Researcher: The target is an alpha-soluble NSF attachment protein-like sequence from Protostomia, possibly a single domain, and the binder is an 82-residue minibinder.

Target: MADNEQKAMQLMAEAEKKLNSSKTFLGSLFGGSSKVEEAVDCYLRAANLFKMAKKWPQAGQAFCNAAQLHLKAGVRHDAATNFVDASNCYKKCDPNGM

Starting binder: SPEEIRAQRARLIAVRHAYIEVMLGLLRGETDDPGDAAELREIRRELERLAEAAKKDPGSQELVDRFGELVERLKAIDRRQQ

Here is the predicted structure of the unmutated complex.
């Protein structure tokens, strides 16, 4: 069984692949926004797996990637939630984590 | 290492900056209370000042703390509207 960190890395790569397909001319015609929603899901699943593996900087980055996609889609409340989750991950990296 | 610590602080500053920008946009459109509206304007002024300072010292622990204070002020306004 793949460990949580490896599975998270696979989801990060899958998200990037979905985003690249959404940017092509044909991808835009065949539901580019659906690919973005799938990429967000991949990033959020990856973030939670990185958290379970205690890979806090990687979890933070995955949450930030999801937040940026939410901003581009105009879903500002969800983006704010993702940035809070990213902030909490980065606070765990700081030795003064107060 | 000191370099890694500063890089992580810069990441935290960047994330808090992005959160503040999003929340200022959201709350400005939803706030009718004059006191809260004035507070939001003050937060924007302070954010602009802190953002300029972060360009000069992006890994500053002091700036991490000051951005965090703005985050908490925005959360307080958000809670009052809910």
């Amino acid at each position: 069984m793949a460990d949580n960190e490896q599975k998270a890395m696979q989801l990060m790569a899958e998200a990037e692949k979905k985003l690249n397909s959404s940017k092509t001319f044909l991808g835009s015609l065949f539901g580019g926004s659906s690919k973005v929603e799938e990429a967000v899901d991949c990033y959020l699943r990856a973030a939670n797996l990185f958290k379970m593996a205690k890979k806090w900087p990687q979890a933070g980055q995955a949450f930030c990637n999801a937040a940026q996609l939410h901003l581009k889609a105009g879903v500002r409340h969800d983006a704010a939630t993702n940035f809070v989750d990213a902030s909490n991950c980065y606070k765990k990296c700081d030795p003064n984590g107060m | 290492s000191p370099e890694e610590i500063r890089a992580q602080r810069a990441r935290l500053i960047a994330v808090r900056h992005a959160y503040i920008e999003v929340m200022l946009g959201l709350l400005r459109g939803e706030t009718d209370d004059p006191g809260d509206a004035a507070e939001l304007r003050e937060i924007r002024r302070e954010l602009e000042r802190l953002a300029e300072a972060a360009k000069k010292d992006p890994g500053s622990q002091e700036l991490v703390d000051r951005f965090g204070e703005l985050v908490e002020r925005l959360k307080a306004i958000d809670r009052r509207q809910q």

Where do they meet?

Modeller: The binder's first helix lies along a mostly helical surface, running from the target's R76 and H77, past F83 and S87, to Y90 and C93. All the structures and outcomes here are computed predictions, not measurements.

Researcher: Each mutant is compared with the parent, the best design so far. What does V15F do to the binder?

Modeller: It is predicted to weaken binding sharply. V15 sits mid-interface against the target's F83, A86, S87 and Y90, and the mutant has no reliable placement. An aromatic ring is probably too bulky there.

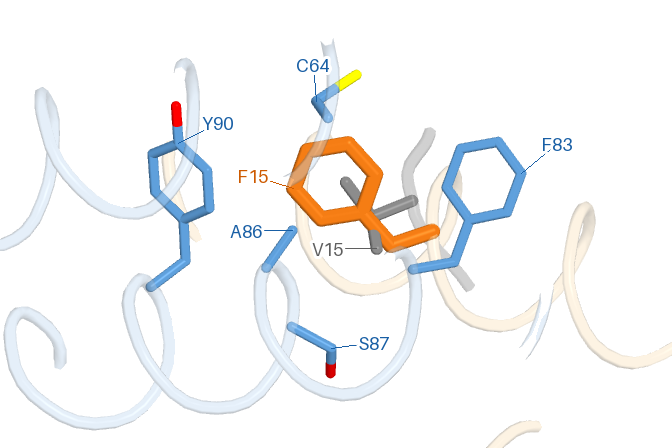
V15F near the target's F83, A86, S87 and Y90, with the old side chain gray, the new one orange and target residues blue. Each close-up shows one of several predicted models, with close polar atoms joined by dashes; only those that persist from model to model count as bonds in the text.

Researcher: And V15L with Y19V?

Modeller: That mutant is expected to be a far weaker binder, and its docking is uncertain. Leucine may crowd position 15, while valine removes the ring that covers the target's A80, F83 and V84. Either could be responsible.

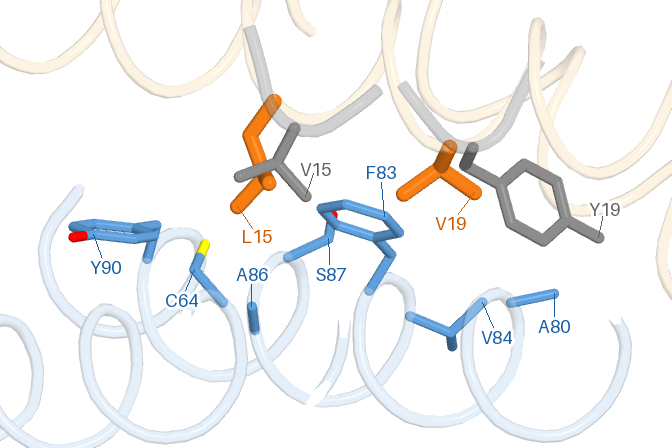
V15L and Y19V beside the target's A80, F83, V84 and Y90.

Researcher: What about A18L with Y19E?

Modeller: The pair is computed to be highly unfavorable, again without a dependable pose. Binder A18 rests against the target's F83, where leucine may not fit, and glutamate would bring charge to Y19's nonpolar patch.

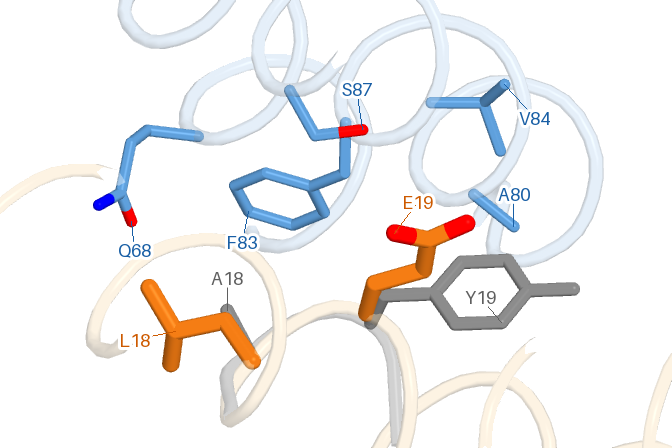
A18L and Y19E with the target's A80, F83 and V84.

Researcher: How does L26Y fare?

Modeller: Predicted affinity is about unchanged, so the parent stays. Tyrosine lies against the target's R76 and H77, as leucine does. New contacts elsewhere, including a hydrogen bond from the binder's G25 backbone to R76, bring no net gain.

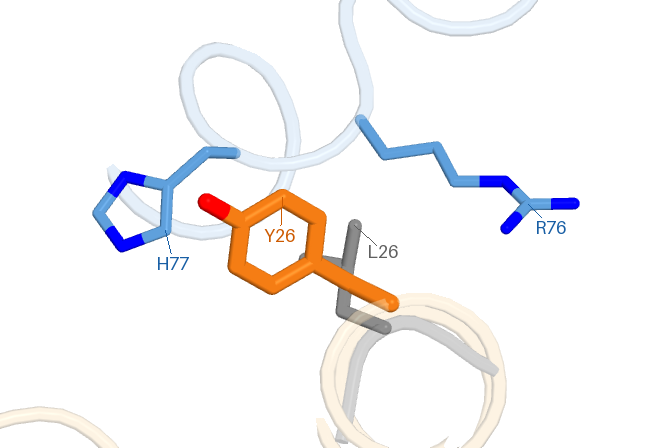
L26Y next to the target's R76 and H77.

Researcher: L12I together with E30R?

Modeller: They are expected to reduce affinity greatly. I12 keeps the target's Y90 and K91 but loses S87, and R30 gives up the glutamate's faint contact with H77. Altered packing or positive charge near the target's R76 might be the cause.

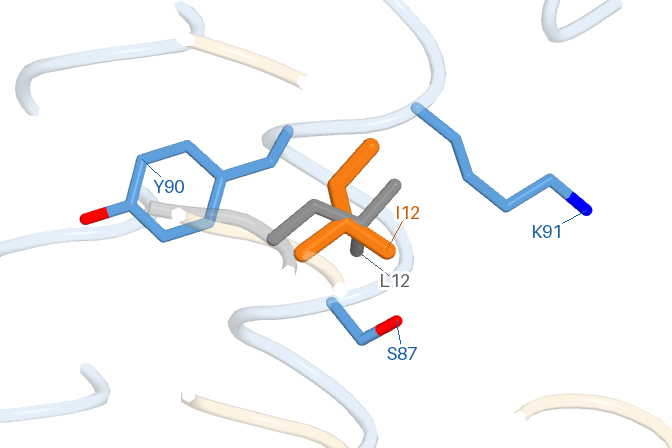
L12I with the target's S87, Y90 and K91.

Researcher: What happens with Q8R?

Modeller: It is predicted to bind much worse. Arginine keeps the contact with the target's C93 and adds a hydrogen bond to its backbone, while binder R11 gains hydrogen bonds to the target's Q61 and Y90. These contacts don't explain the loss.

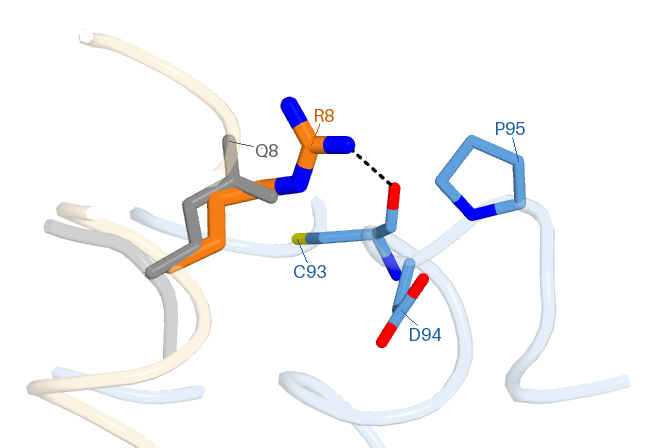
Q8R near the target's C93, D94 and P95.

Researcher: And R11K with V15I?

Modeller: Together they are predicted to weaken binding. K11 still meets the target's Y90, and I15 keeps valine's partners while also reaching C64. Crowding at 15 would fit the earlier mutants, though lysine may contribute.

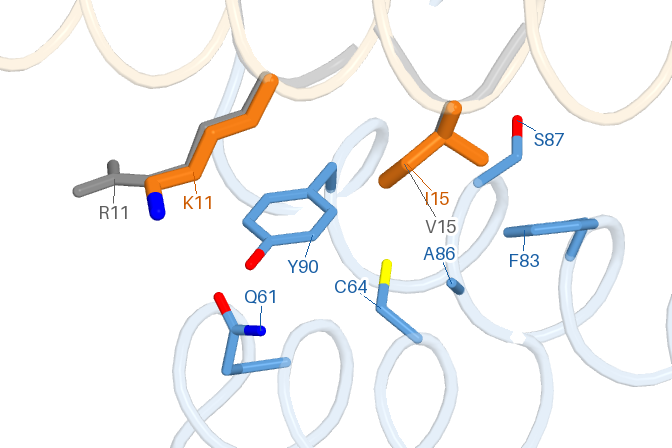
R11K and V15I among the target's C64, F83, S87 and Y90.

Researcher: What does V22I do?

Modeller: It is expected to enhance affinity, and becomes the parent. Isoleucine retains the target's L71, R76 and F83 and extends to A79 and A80, although binder V15 loses A86. The added carbon probably fills spare room in this largely nonpolar hollow.

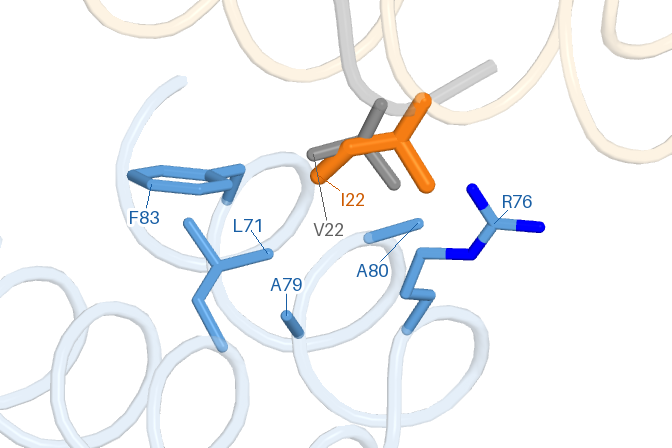
V22I amid the target's L71, R76, A79, A80 and F83.

Researcher: How about Q8F with M23Y?

Modeller: A much weaker binder is expected. F8 touches the target's P57 as well as C93, Y23 stays on A80 as methionine does, and binder V15 regains A86. Nothing in those contacts accounts for the drop.

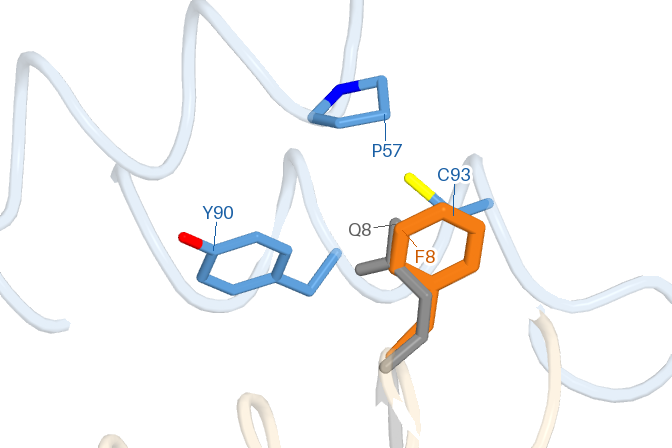
Q8F with the target's P57, Y90 and C93.

Researcher: And Q8R on the current parent?

Modeller: Here too it is computed to be strongly unfavorable. The binder adopts a different pose, in which R8 loses the target's C93 and finds no lasting partner. A long, positive side chain seems ill suited to this position.

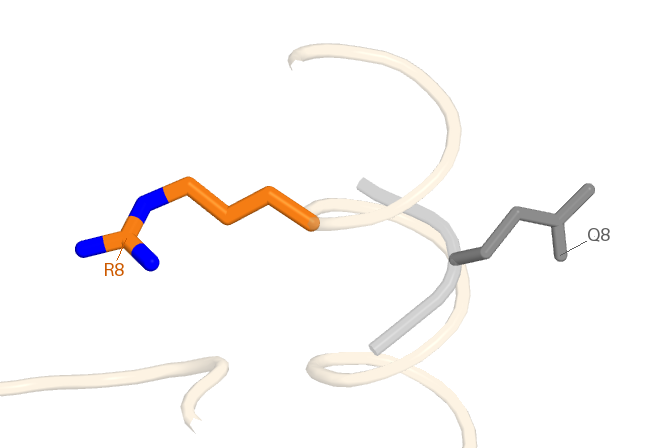
Q8R with the old binder laid onto the new pose, and no target residue close enough to draw.

Researcher: What about I5V with R16F?

Modeller: Binding is predicted to stay much the same, so neither is kept. V5 only grazes the target's D94 and P95. F16 lies against S87 and K91, removing arginine's hydrogen bond to S87 and its positive charge near K91. Those effects may cancel.

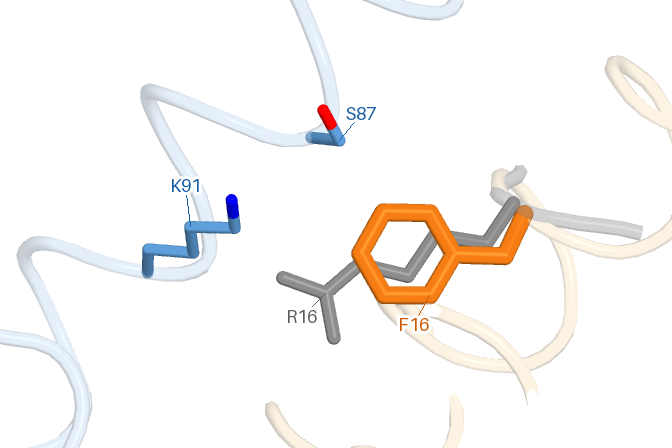
R16F beside the target's S87 and K91.

Researcher: And R9N?

Modeller: That is expected to reduce affinity substantially. In the parent, R9 forms a salt bridge with D94 in a target loop. Asparagine, shorter and neutral, makes no stable contact. Binder I5 gains P95, but that apparently cannot replace the charge pair.

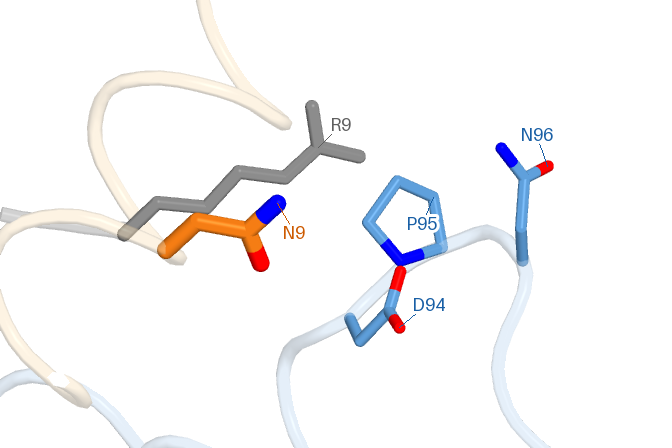
R9N near the target's D94, P95 and N96.

Researcher: I5A with Y19H?

Modeller: This mutant is predicted to bind far worse, and cannot be placed with confidence. The parent's I5 has no consistent contact, whereas Y19 covers the target's A80 and V84. The smaller, more polar histidine is the likelier cause, though it isn't tested alone.

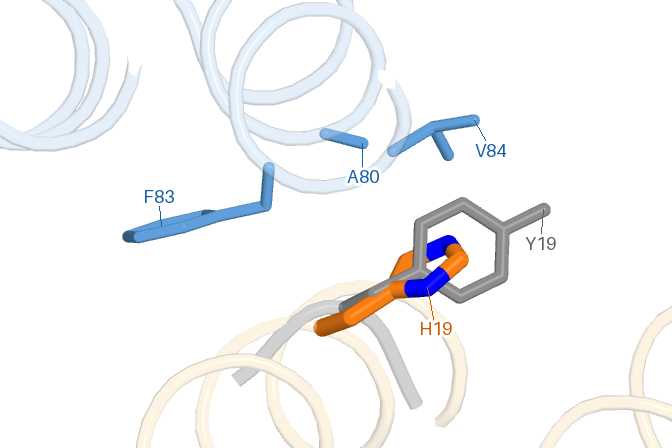
Y19H with the target's A80, F83 and V84.

Researcher: What comes of V15A with G29E?

Modeller: They are predicted to strengthen binding, and both carry forward. A15 lets go of the target's F83 but keeps S87 and Y90. E29 forms a salt bridge with the target's R76, where glycine has no steady contact. A closer fit, the charge pair or both could be responsible.

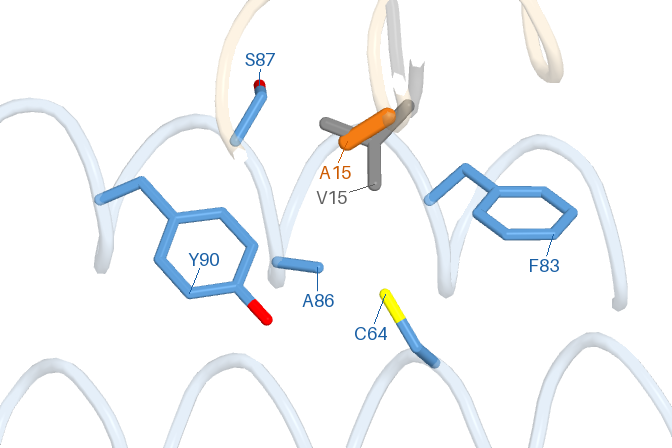
V15A among the target's F83, A86, S87 and Y90.

Researcher: And Q8N with D65R?

Modeller: A stronger binder is expected, making this the new parent. N8 keeps glutamine's contacts with the target's P57 and C93. R65, on the binder's third helix, reaches the target's M98, where aspartate has no partner. Binder R16 now hydrogen-bonds to M98's backbone and is no longer near K91, which binder L12 also leaves. Binder Q61 hydrogen-bonds to the target's N96. Engaging this loop plausibly helps, but the two mutations can't be separated.

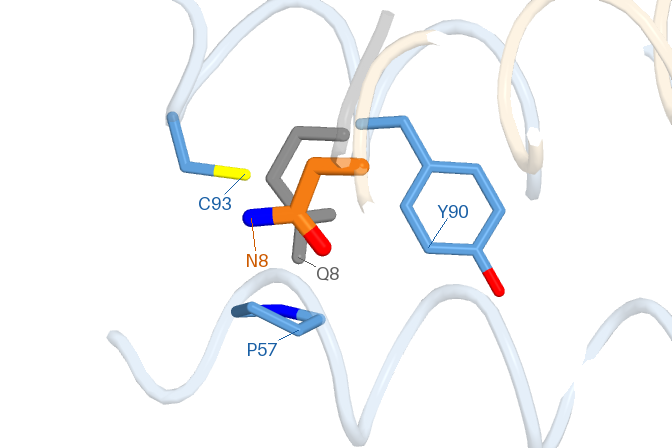
Q8N beside the target's P57, Y90 and C93.

Researcher: What about N8D with I22L?

Modeller: Expected affinity hardly changes, and the parent stays. L22 meets the same target residues as isoleucine, suggesting either shape fits. D8 keeps C93 but loses P57, and binder Q61 slips off M98.

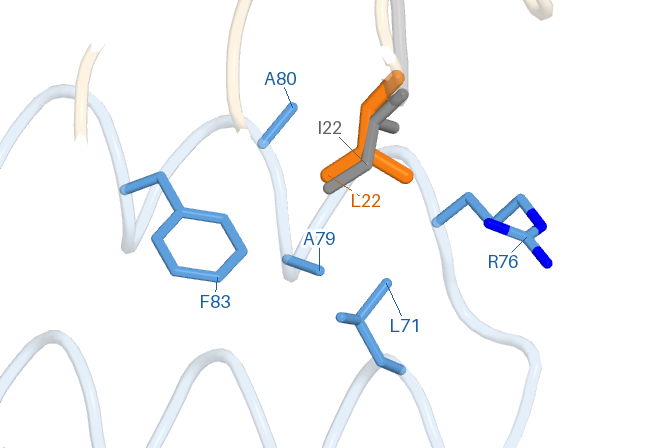
I22L amid the target's L71, R76, A79, A80 and F83.

Researcher: Which design is best overall?

Modeller: The one carrying Q8N, V15A, V22I, G29E and D65R. It is predicted to bind far better than the start, with a confidently modelled interface.

Final binder: SPEEIRANRARLIAARHAYIEIMLGLLREETDDPGDAAELREIRRELERLAEAAKKDPGSQELVRRFGELVERLKAIDRRQQ

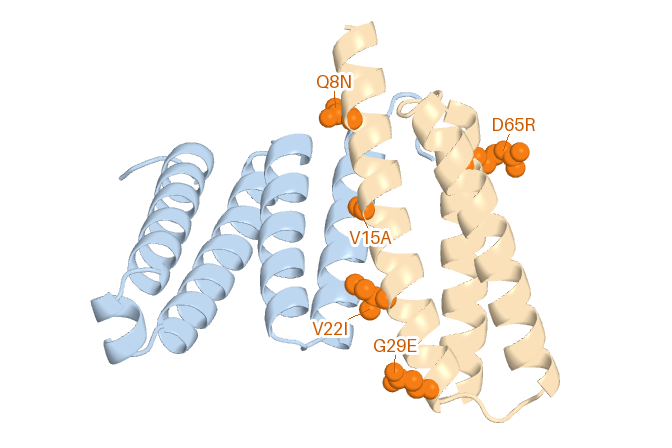
The final complex, with the target pale blue, the binder pale orange and side chains that differ from the start as orange spheres.

Researcher: So what does this target want from a binder?

Modeller: The predictions favor a helix with a nonpolar middle and complementary charges on either side. In the middle, that means isoleucine or leucine at binder position 22 against the target's L71, A79, A80 and F83, tyrosine at 19 over A80 and V84, and small residues at 15 and 18. Binder L12 and R11 cover the target's Y90, and position 26 accepts leucine or tyrosine.

On the flanks, the favored design pairs binder R9 with the target's D94 and binder E29 with R76. It has a short polar residue at 8, and binder R16, Q61 and R65 engage the loop holding the target's N96 and M98.

The predictions argue against arginine at 8 and losing R9. They also disfavor anything larger than valine at 15 and replacing Y19, though most of that evidence comes from paired mutations.